Antibody Fv design against a Halobellus protein

The starting design was an antibody Fv that sat with VH on a partly hydrophobic patch and VL mostly against acidic residues. Its target was a halobacterial output domain-containing protein from Halobellus. All structures and binding outcomes here were computed, not measured.

Target sequence: MEYSPRPETVSGAVVSAVADAEDVSPLELTPLASVLDPDALDALFASDSMAIEEVRFDYEGYTVVIDDNRDVTLLE

Starting design: VH: DVQLQESGPSLVKPSQTLSLTCSVTGDLIFLFPWSWIRKFPGNRLEYMGYVGLTGPNYYNPSLKSRISITRDTSKNQYYLDLNSVTTEDTATYYCANGELNYWGQGTLVTVSA VL: DIVLTQSPATLSVTPGNSVSLSCRASQSIRRHLHWYQQKSHESPRLLIKYISRRDSGIPSRFSGSGSGTDFTLSINSVETEDFGMYFCQQQKQLPWTFGGGTKLEIK

Co-folded model of the target and the binder:
Amino acid sequence: MEYSPRPETVSGAVVSAVADAEDVSPLELTPLASVLDPDALDALFASDSMAIEEVRFDYEGYTVVIDDNRDVTLLE
Amino acid sequence: DVQLQESGPSLVKPSQTLSLTCSVTGDLIFLFPWSWIRKFPGNRLEYMGYVGLTGPNYYNPSLKSRISITRDTSKNQYYLDLNSVTTEDTATYYCANGELNYWGQGTLVTVSA
Amino acid sequence: DIVLTQSPATLSVTPGNSVSLSCRASQSIRRHLHWYQQKSHESPRLLIKYISRRDSGIPSRFSGSGSGTDFTLSINSVETEDFGMYFCQQQKQLPWTFGGGTKLEIK
């Protein structure tokens, strides 16, 4: 039985969403770290800062939007 | 917004280490990886590498093991060290964020005896 | 490394006329092609990202097109402030690479 964990981090969710949208393995994507620090992103959303309503950045040709519920949306 | 400023010596002798500082100010700057880019005489641009707050660094293989990019988060400063320079390392050096949409003003470094 | 070849190397134009600048990649970079402007003694300025998306504050006379390996930056009705260097840049595969540039100059 193979375990396929859901992304537990915002950065993991971003990579998974883009890989799914591109229909490729995450390993075929450019590194997220080249455009946004994934550990810093995860730390930002791990705190309950009320100043953060959303984060936007470009990755793999998508505008990535992460809202205050940690939902990831990809816009072209 | 984000502002970047390069600083360091403008003249370096061959075989020495070229050392530059990028000072960064702005909102949410801890989210950005920081890059170094250089522009040679003749308008050739070369991406040198990046460093993030916690993630792994990237260095262009063309620089082999001569390059090191480090940081001091308490000062919001990012450092480029390029070892064993030659006159071929004469260039204008820029720092920028990972998306390359925020750039410093650039600093010309001349390598000569 | 992915090589970006820009042509022409120099483009002379009378203000008010329109021009097109070419960038060709040595392999497909899909939509990961960006355009920068650099004037004398300034740092590069992002004009267009992902082939055709103008960065904030970039005038609509700048537009981009192309796909895969062949890309074009178009400038409608060139203004005197537009003269300078133009570089294409890819962010599909590390290391990121730049084209050799096109110099836009007054005719």

Numbering is sequential along each chain, not an antibody scheme. Binder residues carry VH or VL, and unprefixed residues are the target's.

VH L31 in CDR-H1 lay against L36, A40, L41 and L44 and made a backbone hydrogen bond with D37, which CDR-H2 also engaged. VL R30 and VL R31 formed salt bridges with E22, as did VL K49 and VL R53 with D58. Each mutant was made from, and compared with, the best design so far, called the incumbent.

1. VH P33I with VH E99P was expected to strengthen the complex, and became the incumbent. The CDR-H1 isoleucine kept proline's contacts with S34, V35 and L36 and added D37. In CDR-H3, proline still touched V35, giving up a hydrogen bond to the D58 backbone but removing a negative charge beside that aspartate. Reduced repulsion may have helped, though neither mutation was tested alone.

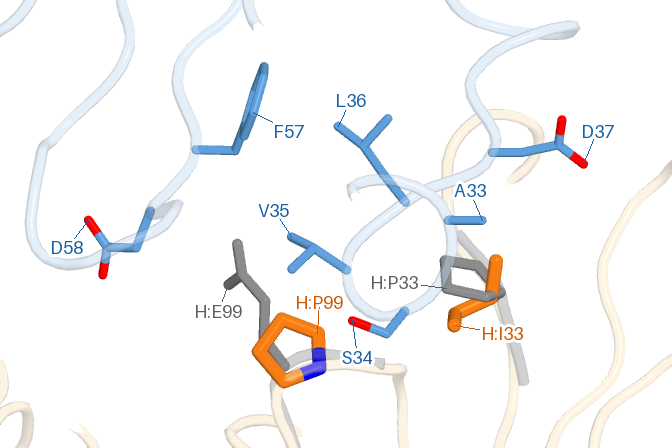
VH P33I and VH E99P near V35, D37 and D58, with old side chains gray, new ones orange and target residues blue. Only one of the repeated predictions is pictured each time, with dashes for its possible hydrogen bonds; the text counts only contacts that most of the models share.

2. What VH F30S, VH Y50R and VL R53T produced was weaker predicted binding. Serine lost the phenylalanine's contact with L44, and threonine lost a hydrogen bond to the G61 backbone, while VH R50 touched S34 as tyrosine had. VL H32 also lost its hydrogen bond to E60, so the cost may have been spread across both chains.

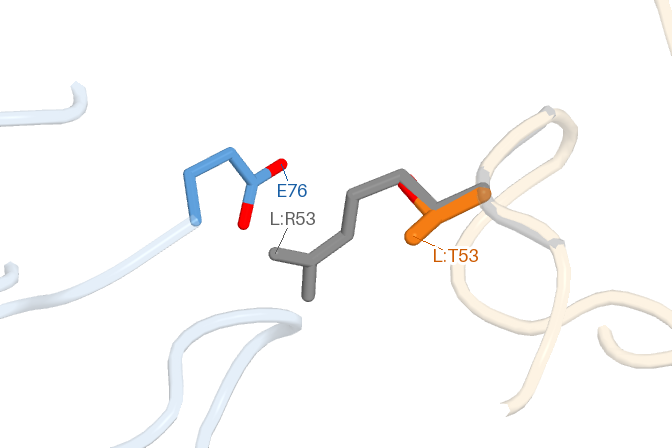
VL R53T near E76, with the old binder overlaid on the new pose.

3. For the mutant with VH F32L, VH Y50F, VH G52T and VL Y50L, we expected weaker binding than the incumbent's. VH L32 reached L36, but VH F50 left S34 and VH T52 found no lasting partner. VL L50 only grazed E60 and G61, suggesting that tyrosine's flat ring covered this loop better.

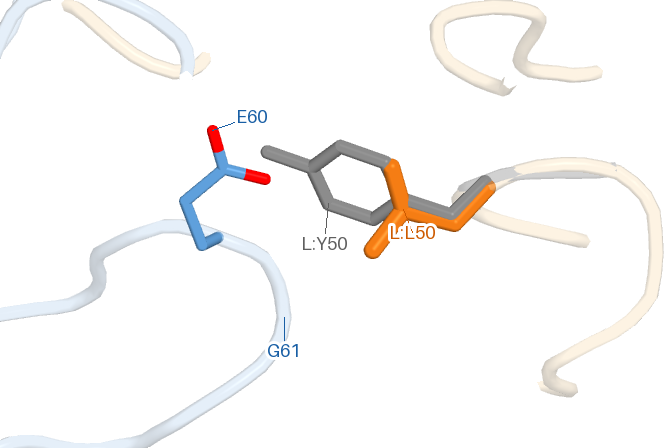
VL Y50L beside E60 and G61, with the old binder overlaid on the new pose.

4. VL R31K, VL Q91S and VL W96Y were together predicted to be favorable, and were carried forward. Lysine kept the E22 salt bridge, though not the hydrogen bond to the E60 backbone. In CDR-L3, VL S91 gained a backbone hydrogen bond to T30, and VL Y96 replaced tryptophan's packing against S34 with a hydrogen bond. Such pairing plausibly suited these small polar target residues.

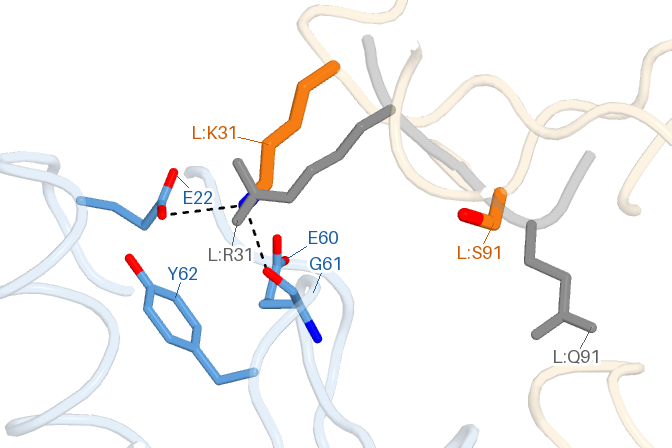
VL R31K and VL Q91S, shown with E22, E60, G61 and Y62.

5. VH L53V, VH T54S and VH P99A were expected to weaken the complex greatly. Valine and serine preserved their predecessors' contacts with D37, but alanine lost proline's contact with V35, and VH G55 lost its backbone hydrogen bond to D37. Proline may have both covered V35 and stiffened CDR-H3.

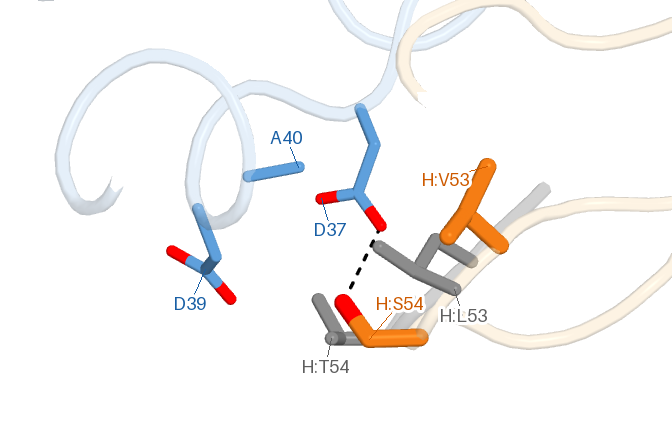
VH T54S and VH L53V near D37, D39 and A40.

6. VH G55R alone produced tighter predicted binding and gave the new incumbent. Arginine retained glycine's backbone hydrogen bond to D37, lay against P38 and formed a salt bridge with D39. A long, positively charged side chain in CDR-H2 apparently suited this acidic start of a helix.

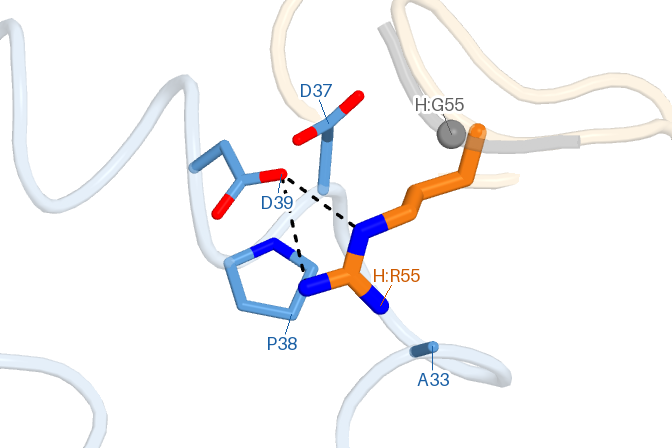
VH G55R near A33, D37, P38 and D39.

7. With VH Y50K, VH Y102N, VL R53F and VL Y96E, we expected much weaker binding than the incumbent's. These positions touched the target lightly at most, before and after, so direct contacts explained little, although VH L31 lost L36. Adding a glutamate near an acidic target may have hurt, as may replacing aromatic residues within the Fv.

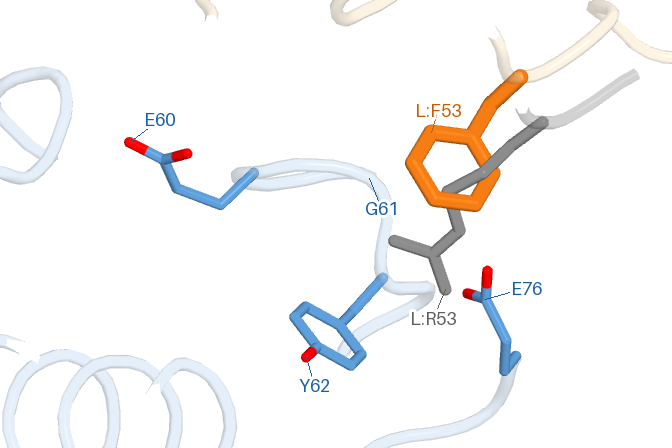
VL R53F near E60, G61, Y62 and E76.

8. VH G98S with VL H32V was modelled as strongly unfavorable. Serine only brushed S34 and V35, while valine could not keep histidine's hydrogen bond to E60. VH L31 and VH F32 also came off L36, and the latter off F57. Either the polar loss or the looser hydrophobic packing could have been responsible.

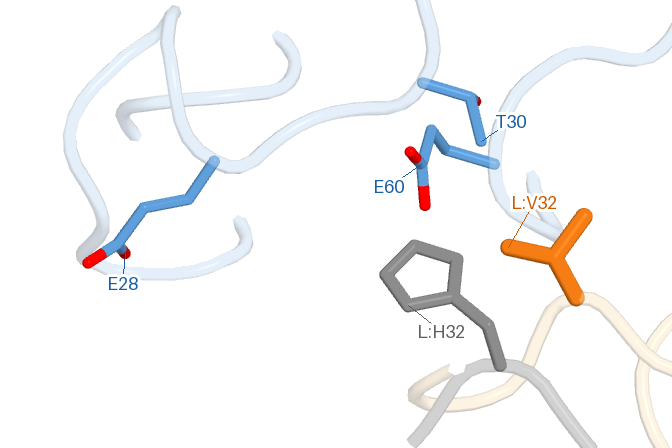
VL H32V near E28, T30 and E60.

9. VH F30Y with VH R55S was expected to weaken the complex. Tyrosine skimmed A40 and L44, where phenylalanine had no lasting contact. Serine kept the backbone hydrogen bond to D37 but gave up P38 and the D39 salt bridge, consistent with arginine's side chain having supplied the earlier gain.

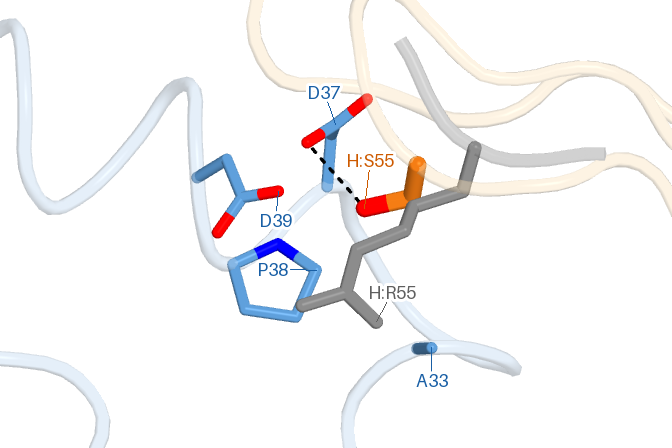
VH R55S near A33, D37, P38 and D39.

10. What VH Y50K, VH R55Y and VL Y50H produced was much weaker computed binding. Lysine and histidine gained hydrogen bonds to the backbones of A33 and G61, respectively. VH Y55 rested on A33 and P38 but could not form the D39 salt bridge, and VH L31 lost L36. The new bonds apparently did not compensate.

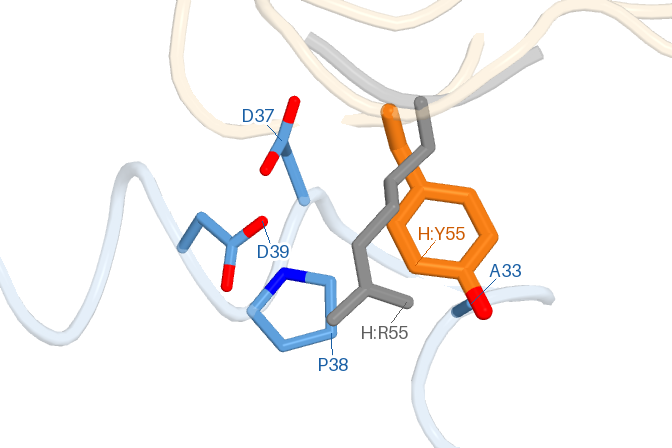
VH R55Y near A33, D37, P38 and D39.

11. For the mutant with VH L28V, VH I33V and VH P99F, we expected binding far weaker than the incumbent's. VH V28 no longer reached L44, and VH V33 lost S34 and the backbone hydrogen bond with V35. Phenylalanine extended beyond V35 to L36 and F57, which VH F32 vacated, so its bulk may have displaced CDR-H1.

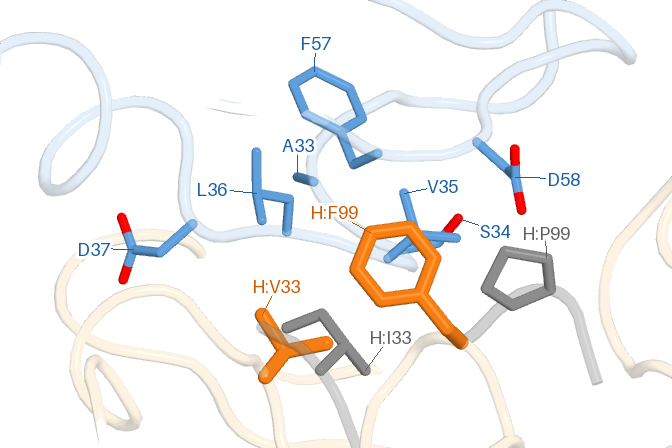
VH I33V and VH P99F near V35, L36, D37 and F57.

12. VH Y50L, VH G98E, VL H32L and VL R53Q were predicted to be strongly unfavorable. Glutamate reached V35 and glutamine hydrogen-bonded to the G61 backbone, but VH L50 made no lasting contact and VL L32 lacked histidine's bond to E60. The pose shifted and CDR-H1 lost contacts, making individual effects hard to separate.

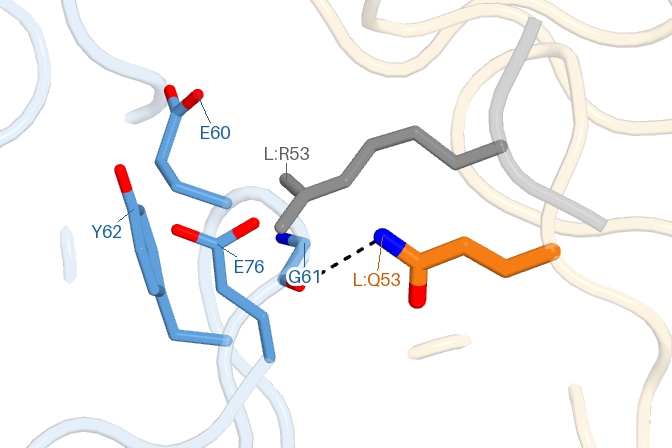
VL R53Q near E60, G61, Y62 and E76.

13. VH L31Q on its own was expected to weaken the complex sharply. Leucine had nestled among L36, A40 and L41 with its backbone bonded to D37, whereas glutamine held none of these. Its CDR-H1 neighbors rearranged too. The polar amide was probably a poor match for this hydrophobic patch.

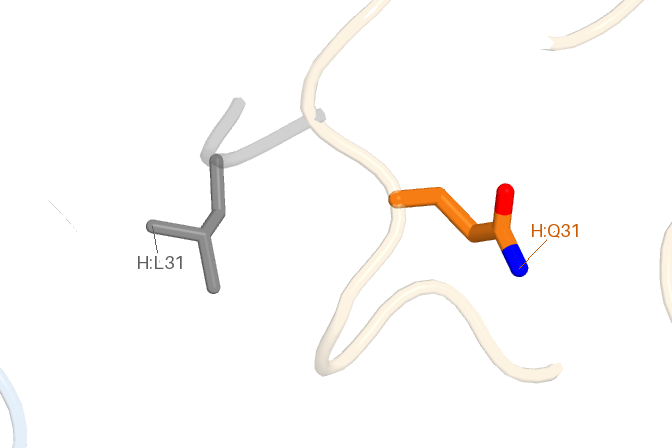
VH L31Q, with the old binder overlaid on the new pose and no target residue near enough to draw.

14. VH R55H, VH Y102I, VL H32N and VL R53Y produced weaker predicted binding. VH H55 kept P38 but exchanged the D39 salt bridge for a hydrogen bond, possibly a poorer substitute. Asparagine hydrogen-bonded to T30 as well as E60, while VH I102 and VL Y53 stayed clear of the target. VH I33 also lost its backbone bond with V35.

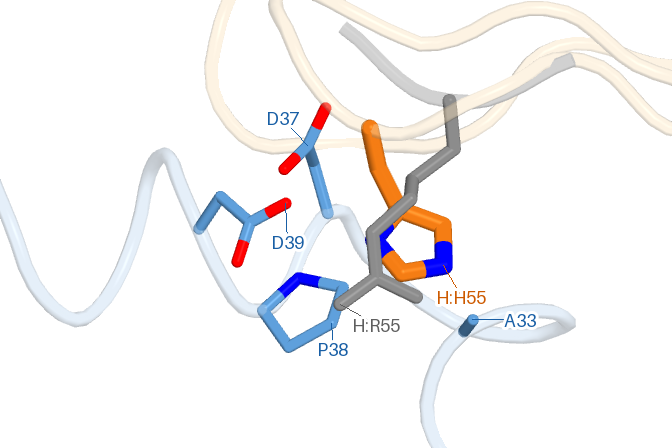
VH R55H near A33, D37, P38 and D39.

15. With VH L31I, VH P99F, VH Y102V and VL Y50G, we expected much weaker binding than the incumbent's. Isoleucine traded L36 for L44, valine remained out of contact, and glycine removed the ring that had covered E60 and G61. VH F99 again took L36 and F57 as VH F32 lost them, suggesting competition for the same surface.

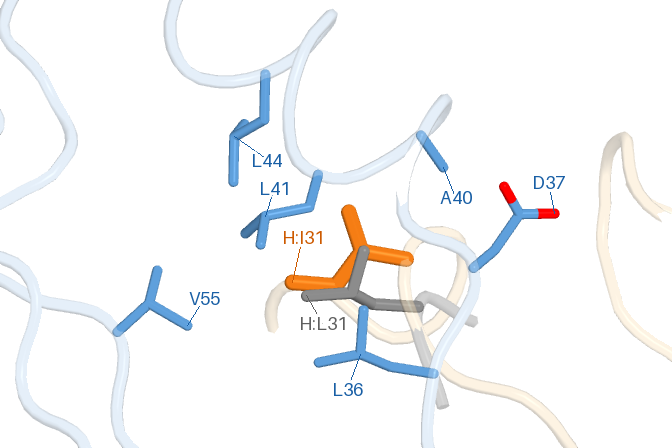
VH L31I near L36, D37, A40, L41 and L44.

16. VH G52S, VH N57P, VH N101S and VL R53H were together modelled as favorable, and were kept. VH S52 added a hydrogen bond to D37, where glycine had offered none. The other new residues made no lasting contact, and VH S101 gave up asparagine's hydrogen bond to D58. However, VL K49 gained a salt bridge with D58, VL R30 another with E22, and VH L53 a backbone bond to D37. The benefit may therefore have been partly indirect.

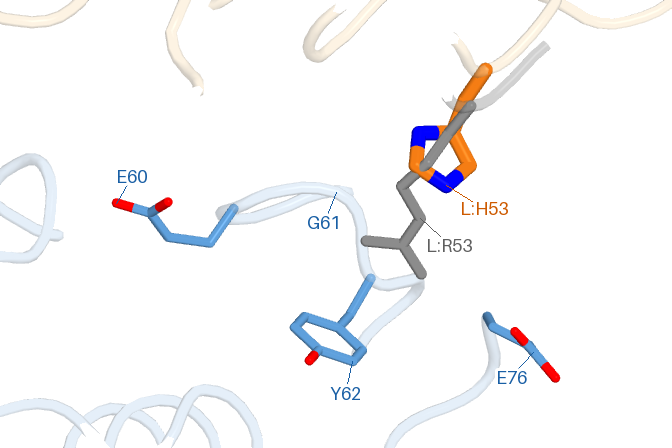
VL R53H near E60, G61, Y62 and E76.

Mutant 16 was the best design overall, combining its own mutations with those of mutants 1, 4 and 6. It was predicted to bind far better than the starting design, with a confidently modelled interface.

Final design: VH: DVQLQESGPSLVKPSQTLSLTCSVTGDLIFLFIWSWIRKFPGNRLEYMGYVSLTRPPYYNPSLKSRISITRDTSKNQYYLDLNSVTTEDTATYYCANGPLSYWGQGTLVTVSA VL: DIVLTQSPATLSVTPGNSVSLSCRASQSIRKHLHWYQQKSHESPRLLIKYISHRDSGIPSRFSGSGSGTDFTLSINSVETEDFGMYFCQQSKQLPYTFGGGTKLEIK

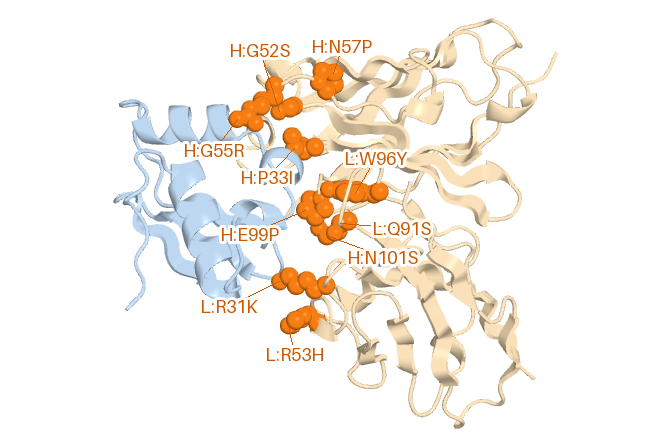
The final complex, with the target pale blue, the binder pale orange and side chains that differ from the start as orange spheres.

The predictions favored a hydrophobic CDR-H1, with VH L31 against L36, A40 and L41, VH F32 on L36 and F57, and VH I33 along S34 to L36, beside a compact VH P99 on V35. In CDR-H2 they favored small hydroxyl side chains, VH S52 and VH T54, joining the backbone in hydrogen bonds to D37, and a positive VH R55 reaching D39. The evidence was clearest for VH L31 and VH R55, whose positions were mutated singly.

On the VL side, the favored design met acidic residues with positive ones: VL R30 and VL K31 at E22, and framework VL K49 at D58. It placed a hydrogen-bonding VL H32 at T30 and E60, an aromatic VL Y50 over E60 and G61, the VL S91 backbone at T30 and VL Y96 at S34.

The predictions argued against glutamine at VH 31 and, less directly, against losing the charge at VH 55, alanine or phenylalanine at VH 99, aliphatic residues at VL 32 and replacing VL Y50. New contacts elsewhere seldom paid when CDR-H1 loosened its hold on L36 and F57.